# Side-chain chemistry at a minibinder interface with XerC

The tyrosine recombinase XerC presents a chemically mixed surface, on which helical leucine and methionine side chains lie among amides, histidine and arginines. A binder must cover the nonpolar groups while compensating the polar ones for the water they lose. This problem was examined by mutating a 74-residue helical minibinder.

Target sequence: MMYEDPVHLSRWKSICSIRLKREERNSVKYLTVDGIKAVFEQIDTNTREGRRNLTLLSLMYNLGARVQEMIDLTPSSIRASKPYVIELFGKGAKKRLVPVDDNMMNLLGNYMKEYGLDRPGMDHHPLCFNSWRAKLSNPGITYILHKYASMARIAHPDMVPSTPTPHTFRHSRAMHLLQAGVNLVYIRDLLGHVSVQTTEIYARADSKLKREAIENAYRDIGITEPDVNSWEKDPKLKAFLKGLA

Starting binder: SLEYLRDWLRGMSKEEFVAFLKEQARAAREAGLISEELFRYVMAIRPEDLTPEFREFLIDILEPFFHLILYGND

A model of the two together, with the target as the first chain:
Amino acid sequence: MMYEDPVHLSRWKSICSIRLKREERNSVKYLTVDGIKAVFEQIDTNTREGRRNLTLLSLMYNLGARVQEMIDLTPSSIRASKPYVIELFGKGAKKRLVPVDDNMMNLLGNYMKEYGLDRPGMDHHPLCFNSWRAKLSNPGITYILHKYASMARIAHPDMVPSTPTPHTFRHSRAMHLLQAGVNLVYIRDLLGHVSVQTTEIYARADSKLKREAIENAYRDIGITEPDVNSWEKDPKLKAFLKGLA
Amino acid sequence: SLEYLRDWLRGMSKEEFVAFLKEQARAAREAGLISEELFRYVMAIRPEDLTPEFREFLIDILEPFFHLILYGND
Repeated sequence: MMYEDPVHLSRWKSICSIRLKREERNSVKYLTVDGIKAVFEQIDTNTREGRRNLTLLSLMYNLGARVQEMIDLTPSSIRASKPYVIELFGKGAKKRLVPVDDNMMNLLGNYMKEYGLDRPGMDHHPLCFNSWRAKLSNPGITYILHKYASMARIAHPDMVPSTPTPHTFRHSRAMHLLQAGVNLVYIRDLLGHVSVQTTEIYARADSKLKREAIENAYRDIGITEPDVNSWEKDPKLKAFLKGLA
Repeated sequence: SLEYLRDWLRGMSKEEFVAFLKEQARAAREAGLISEELFRYVMAIRPEDLTPEFREFLIDILEPFFHLILYGND
């Protein structure tokens, strides 16, 4: 049996082209792990402010969190016993649980103790606040990152070729998880993306694979007038086509 | 542009790339996102099946997933 889907293939190429055009407007897409470390190395941990800044930026990176999600964190967001997770609320008030390792939890625990956030009655106090005890704003967190990222760019221009933004941190975390072998489904869930688009993308990938399997069957036999049943000699194609029926 | 991601995928050995694909297919099947037929097709791919053209085709298939993860809902 032969499938032909040239219209769907053309639509897939068109969709990919549109998404690529949008991306070309961005400056820095992601930093390496060494680039992230170079930013953290600029933070003076001998000061109380520096210890806060390291904790907040480390947490933002480890969670892959949006700035608004960071701002909304409170002690009640944190599971302080193993397995350690932090609760985030994303777009549409959708909750997700993000695991954190022992090192991040120790850093966060030390921060909370230093700032009195582990005391009774503090469960709903912001984790991210300024010297006036006011909740940090989006520009506030963005400024903190920009400060240290700018210093890192001067110190290590090869690792930090332009000044990263909070979006750069989130993209970098996604890429680092992918490179560490975490699958795309899990990364999607960690980052809090809407799942309805995922089903459509998988359906379109299925259509492309069906088309390529048919084209491979013609190329593999290498004749100008393909045998109608030649796909029956290809176990992969045969199994794939039977699955479509 | 996602060219840096495509370059990362191109830098894998054939064995690494096939292992990467199979891990994505396992996760997608367990999440109910792909059919058993598509899963079996991917699991049957061997490193020796990867011509440069077939590898580029598979990278093109993966790219919308990366785009969703990096730019979705942001």

All structures and binding outcomes described here were predicted computationally, and none was measured. Each variant was built from, and compared with, the best design up to that point, termed the reference.

## The binder helices around target residues 175–205

The mutation E23R reversed the charge of a glutamate in binder helix 2 that only grazed target N183. For this variant, predicted binding was lower. No reliable bound structure emerged, so contacts could not explain the decline.

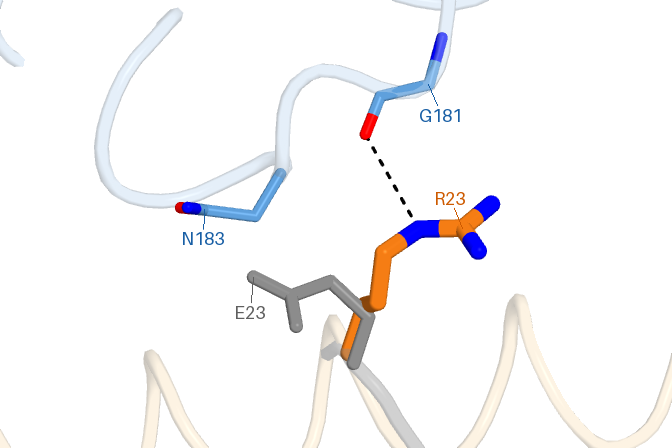
E23R near target G181 and N183, with the old side chain in gray, the new in orange and target residues in blue. Each close-up shows one of several predicted models, with close polar atoms joined by dashes; some don't hold up in repeat predictions, and the text doesn't count them.

In helix 4, F65W enlarged a ring that rested against target L184, I201, Y202 and A205. With it in place, the binder was predicted to bind as before, and the reference was retained. Tryptophan reached target V185, R188 and T198 and hydrogen-bonded to Y202, but left A205, while binder L68 lost target T198. These exchanges may have cancelled out.

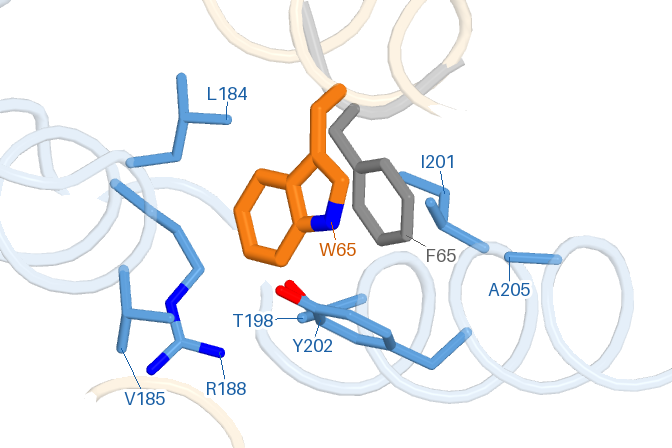
F65W among target L184, V185, R188, T198, I201, Y202 and A205.

Q24E and A28V were combined in helix 2. The glutamine had contacted target N183 and L184, hydrogen-bonding to the latter's backbone, and the alanine had touched target Y202. Through these mutations, predicted affinity fell. The binder could not be placed with confidence, and this variant could not separate the added charge from the added bulk.

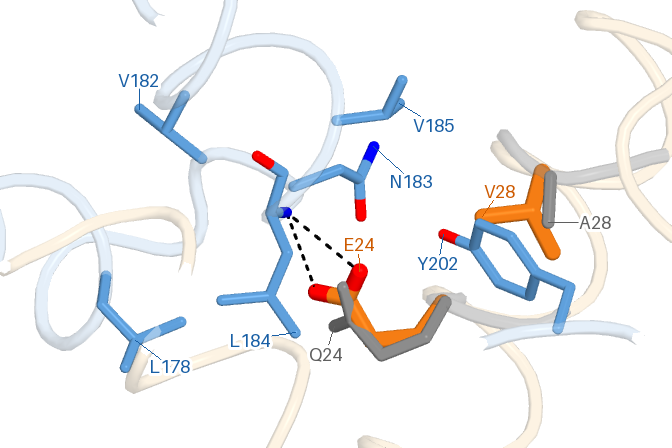
Q24E and A28V with target N183, L184, V185 and Y202.

Another variant paired L5F, at a helix 1 leucine lying on target M175, with E23R beside target N183. The prediction was a large improvement, and this became the reference. F5 spanned target M175 and L178, binder W8 gained target M175, and binder Y4 hydrogen-bonded to target H171, although binder I69 and L70 lost backbone hydrogen bonds. Since E23R alone had been unfavorable, broader aromatic packing probably drove the gain, though L5F was never tested alone.

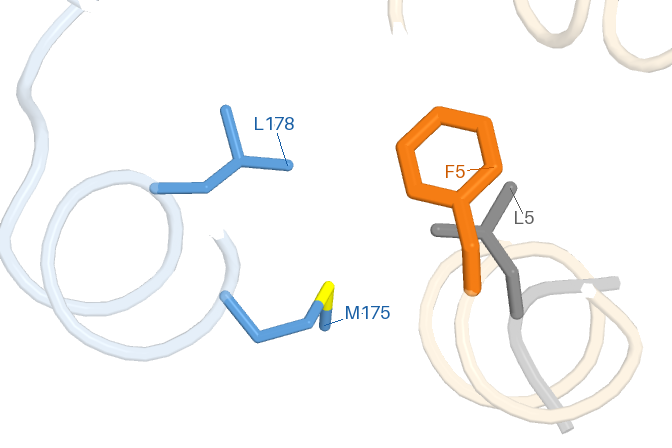
L5F beside target M175 and L178.

Q24E, at the glutamine hydrogen-bonded to target N183 and L184, was next joined by L33M, at a loop leucine touching target V185 and Y202. Predicted binding was preserved, and neither mutation was kept. E24 maintained the hydrogen bonds, and M33 traded target Y202 for R188 as the binder shifted. Similar side-chain sizes may explain the tolerance.

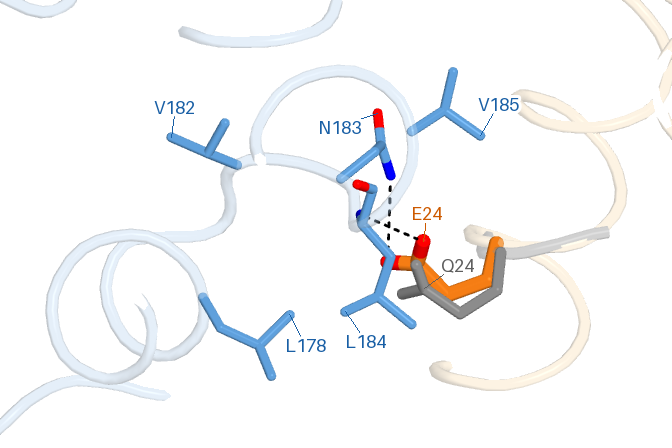
Q24E near target N183 and L184, with the old binder superimposed on the new pose.

A28V alone enlarged the helix 2 alanine facing target Y202. Computed binding was lower. Valine merely brushed target V185, and the displaced binder lost the hydrogen bond from its Q24 to target N183. Branching close to the backbone may have fitted poorly here, consistent with the earlier variant containing A28V.

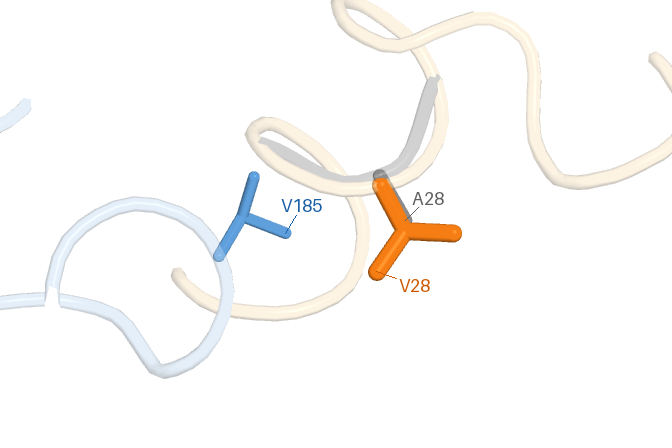
A28V near target V185, with the old binder superimposed on the new pose.

F20L removed a helix 2 ring that lay against target L178. With leucine substituted, the binder was predicted to bind far more loosely. No dependable complex was obtained; the ring may have supported both the target contact and the binder's own core.

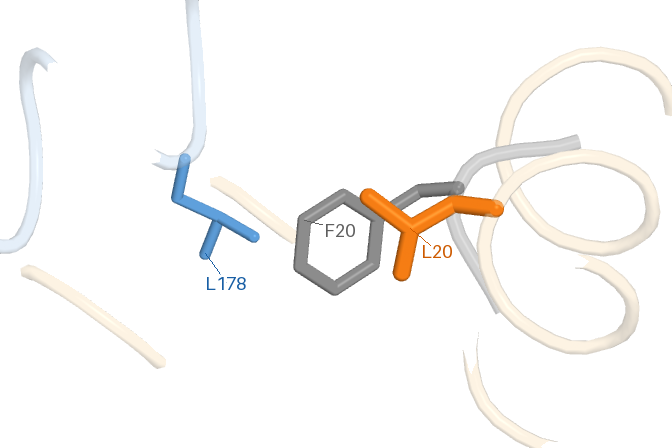
F20L beside target L178.

## Binder helices 3 and 4 and their surroundings

A28N replaced the alanine at target Y202, while L68M replaced a helix 4 leucine touching target V194, Q197 and T198. With these mutations predicted affinity rose, and both entered the reference. In a shifted pose, N28 skimmed target V185, the M68 backbone hydrogen-bonded to target H193, and binder F65 gained target L184. Reseating the binder apparently outweighed lost contacts with target Y202 and D206, but neither mutation could be credited separately.

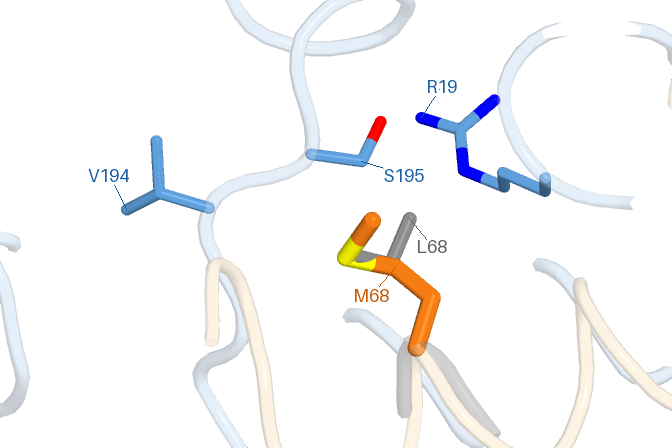
L68M near target R19, V194 and S195, with the old binder superimposed on the new pose.

L62F enlarged a helix 4 leucine that scarcely reached target L184. The prediction was a steep decline from the reference. Phenylalanine did pack against that leucine, but the binder moved and its L70 lost a backbone hydrogen bond to target R170. The added bulk may have disturbed the seating of the helix.

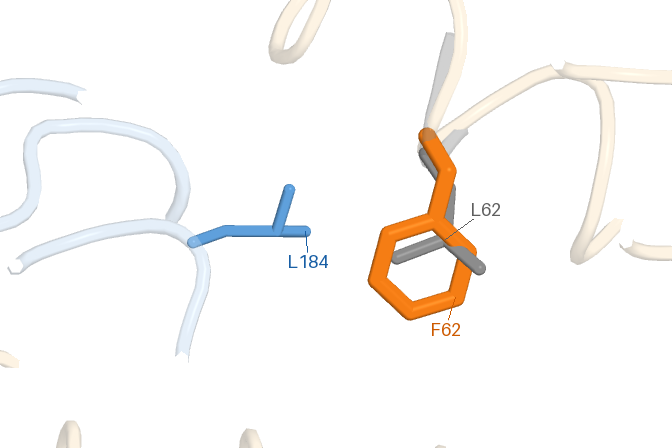
L62F beside target L184, with the old binder superimposed on the new pose.

In helix 3, L38H altered a leucine contacting target W12 and I15, and Y41F a tyrosine contacting target M2 and H8. Modelled binding was severely impaired. H38 found no stable partner and F41 touched target M1, while binder E30 gained a hydrogen bond to target Y186. Loss of the leucine's nonpolar packing was a plausible cause, although the missing hydroxyl could also have mattered.

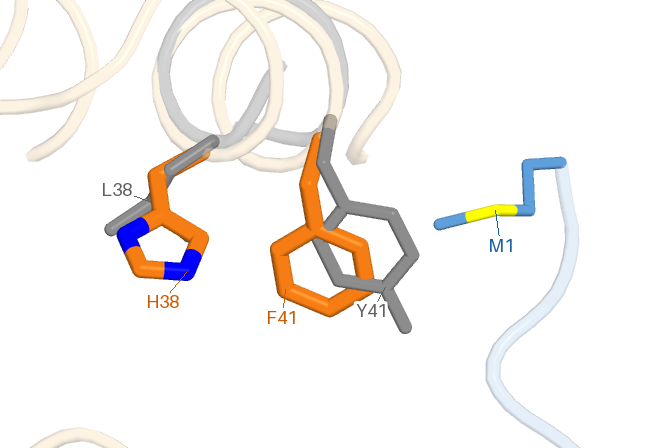
L38H and Y41F with target M1, with the old binder superimposed on the new pose.

F66N placed a small amide in helix 4 where a ring had covered target A174, M175 and L184. For this variant, expected binding was far lower. No trustworthy pose remained, probably because asparagine could not replace the ring on so nonpolar a patch.

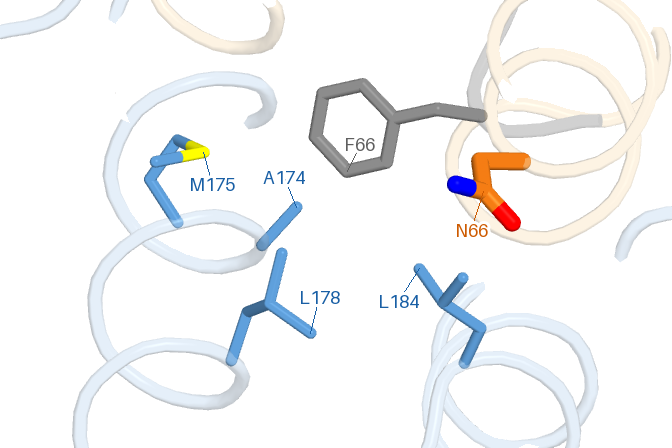
F66N near target A174, M175, L178 and L184, with the variant superimposed on the earlier pose.

F66V replaced the same ring, together with I69L at an isoleucine nestled among target L184, I187, R188 and L191. Once both were introduced, the binder was predicted to bind much more loosely. Its placement was again uncertain. Both replacements were hydrophobic, suggesting that size and shape mattered at one or both positions.

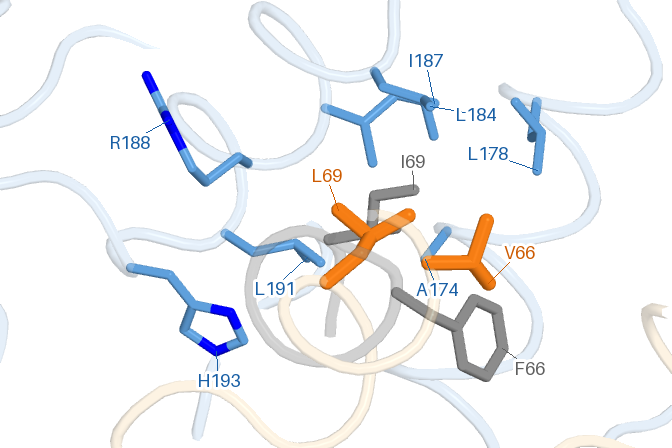
F66V and I69L among target A174, L178, L184, I187, R188 and L191.

P64G removed a helix 4 proline that touched target R19. Through this mutation predicted affinity rose, giving a new reference. Glycine made no persistent target contact, so direct interactions did not explain the gain. Relief of proline's backbone constraint may have allowed the accompanying shift in pose.

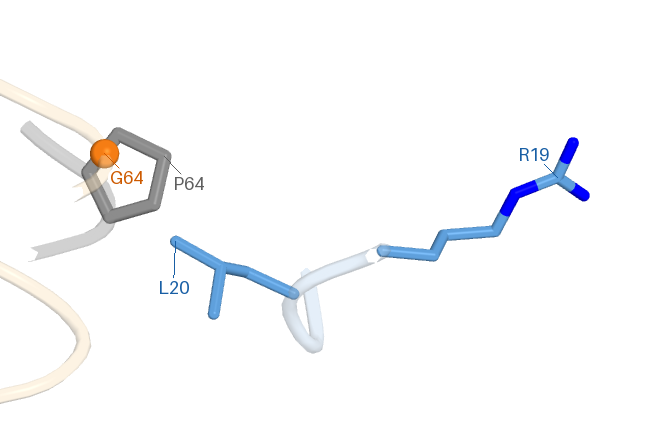
P64G near target R19 and L20.

## The binder loops and flanking contacts

L33M alone changed the loop leucine, which now lay against target V185 and R188. The prediction showed no clear departure from the reference, which was retained. Methionine kept only the arginine contact as the pose shifted, suggesting that either nonpolar side chain sufficed.

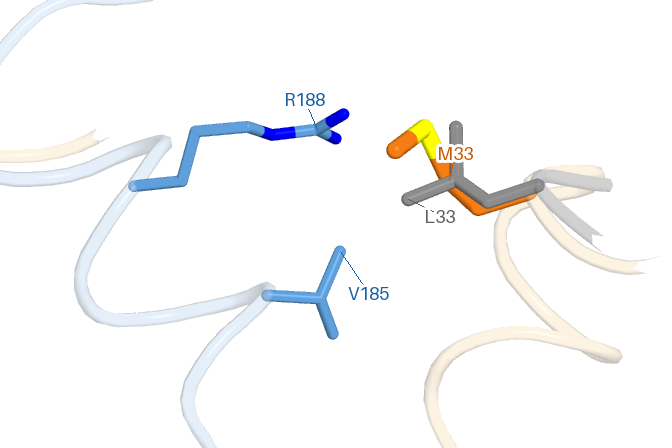
L33M beside target V185 and R188.

The Q24E and L33M pair was then applied to this reference, whose glutamine still hydrogen-bonded to target N183 and L184 and whose leucine touched target V185 and R188. Computed binding was preserved, and the pair was not adopted. E24 retained the hydrogen bonds, and M33 contacted target R188. The shifted binder gained a salt bridge from its E30 to target K210, apparently without net benefit.

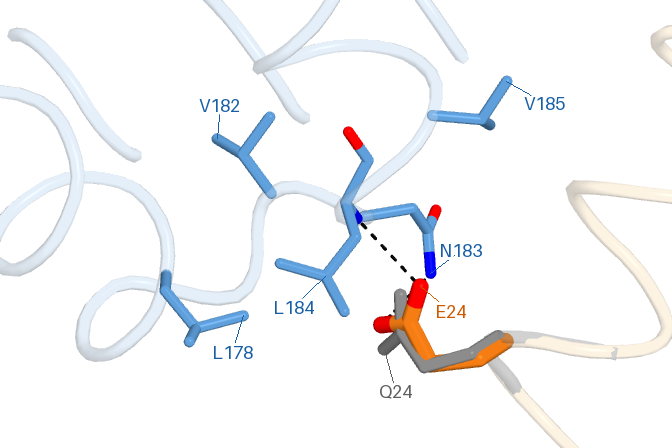
Q24E near target V182, N183, L184 and V185.

F57V shortened a helix 4 side chain resting on target W12. Predicted binding was steady, and the reference stood. Valine only grazed target L244 in the altered pose, suggesting that the aromatic contact was dispensable.

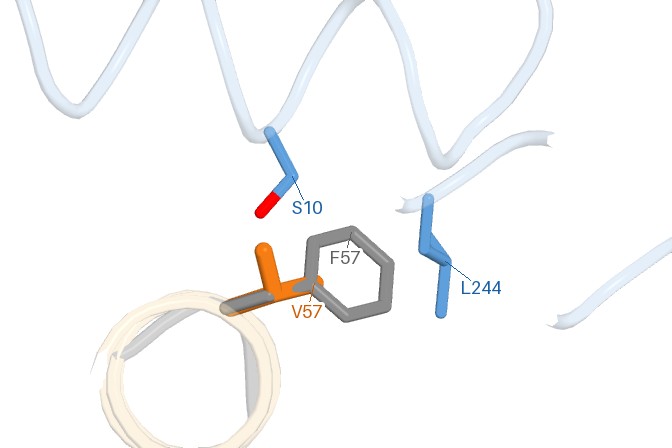
F57V near target S10 and L244, with the old binder superimposed on the new pose.

Near the binder's amino terminus, L2Y replaced a leucine in marginal contact with target H171. With tyrosine installed, the binder was predicted to bind more loosely. The new ring packed on that histidine, but binder Y4 lost its packing there, and binder F65 and F66 lost target R188 and L184, respectively. The tyrosines may have competed for the same surface.

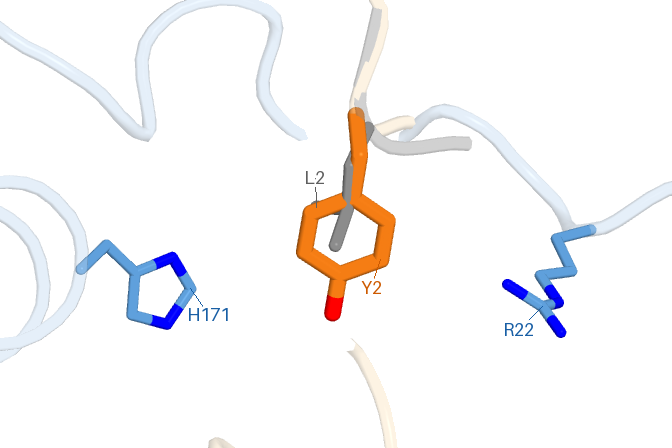
L2Y near target R22 and H171, with the old binder superimposed on the new pose.

## The interface as a whole

The best design carried L5F, E23R, A28N, P64G and L68M. It was predicted to bind far better than the starting binder, with a confidently modelled interface.

Final binder: SLEYFRDWLRGMSKEEFVAFLKRQARANREAGLISEELFRYVMAIRPEDLTPEFREFLIDILEGFFHMILYGND

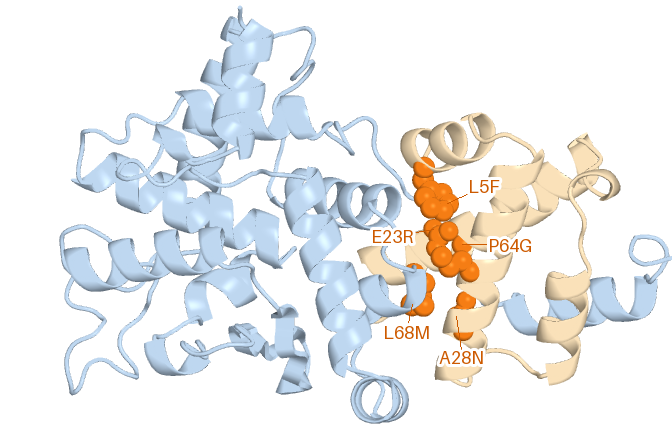
The final complex, with the target in pale blue, the binder in pale orange and side chains differing from the start as orange spheres.

The predictions favored broad aromatic coverage of target A174, M175, L178 and L184, supplied by binder F5, W8, F20, F65 and F66, with aliphatic I69 extending to target I187 and L191. Polar contacts bordered this patch: binder R23 and Q24 hydrogen-bonded to target N183, binder Y4 and Y71 to target H171, and binder D74 formed a salt bridge with target R66. The roles of binder Y4, W8, Y71 and D74 were inferred from contacts alone.

On the binder, the predictions also favored glycine over proline at position 64, and tolerated methionine at 33, glutamate at 24 alongside it, valine at 57 and, in the starting design, tryptophan at 65. They disfavored smaller residues at 20 and 66, valine at 28, aromatic rings at 2 and 62, the L38H and Y41F pair, and E23R without L5F. Across these variants, a new local contact was a poor guide to predicted binding unless its effect on the rest of the interface was also considered.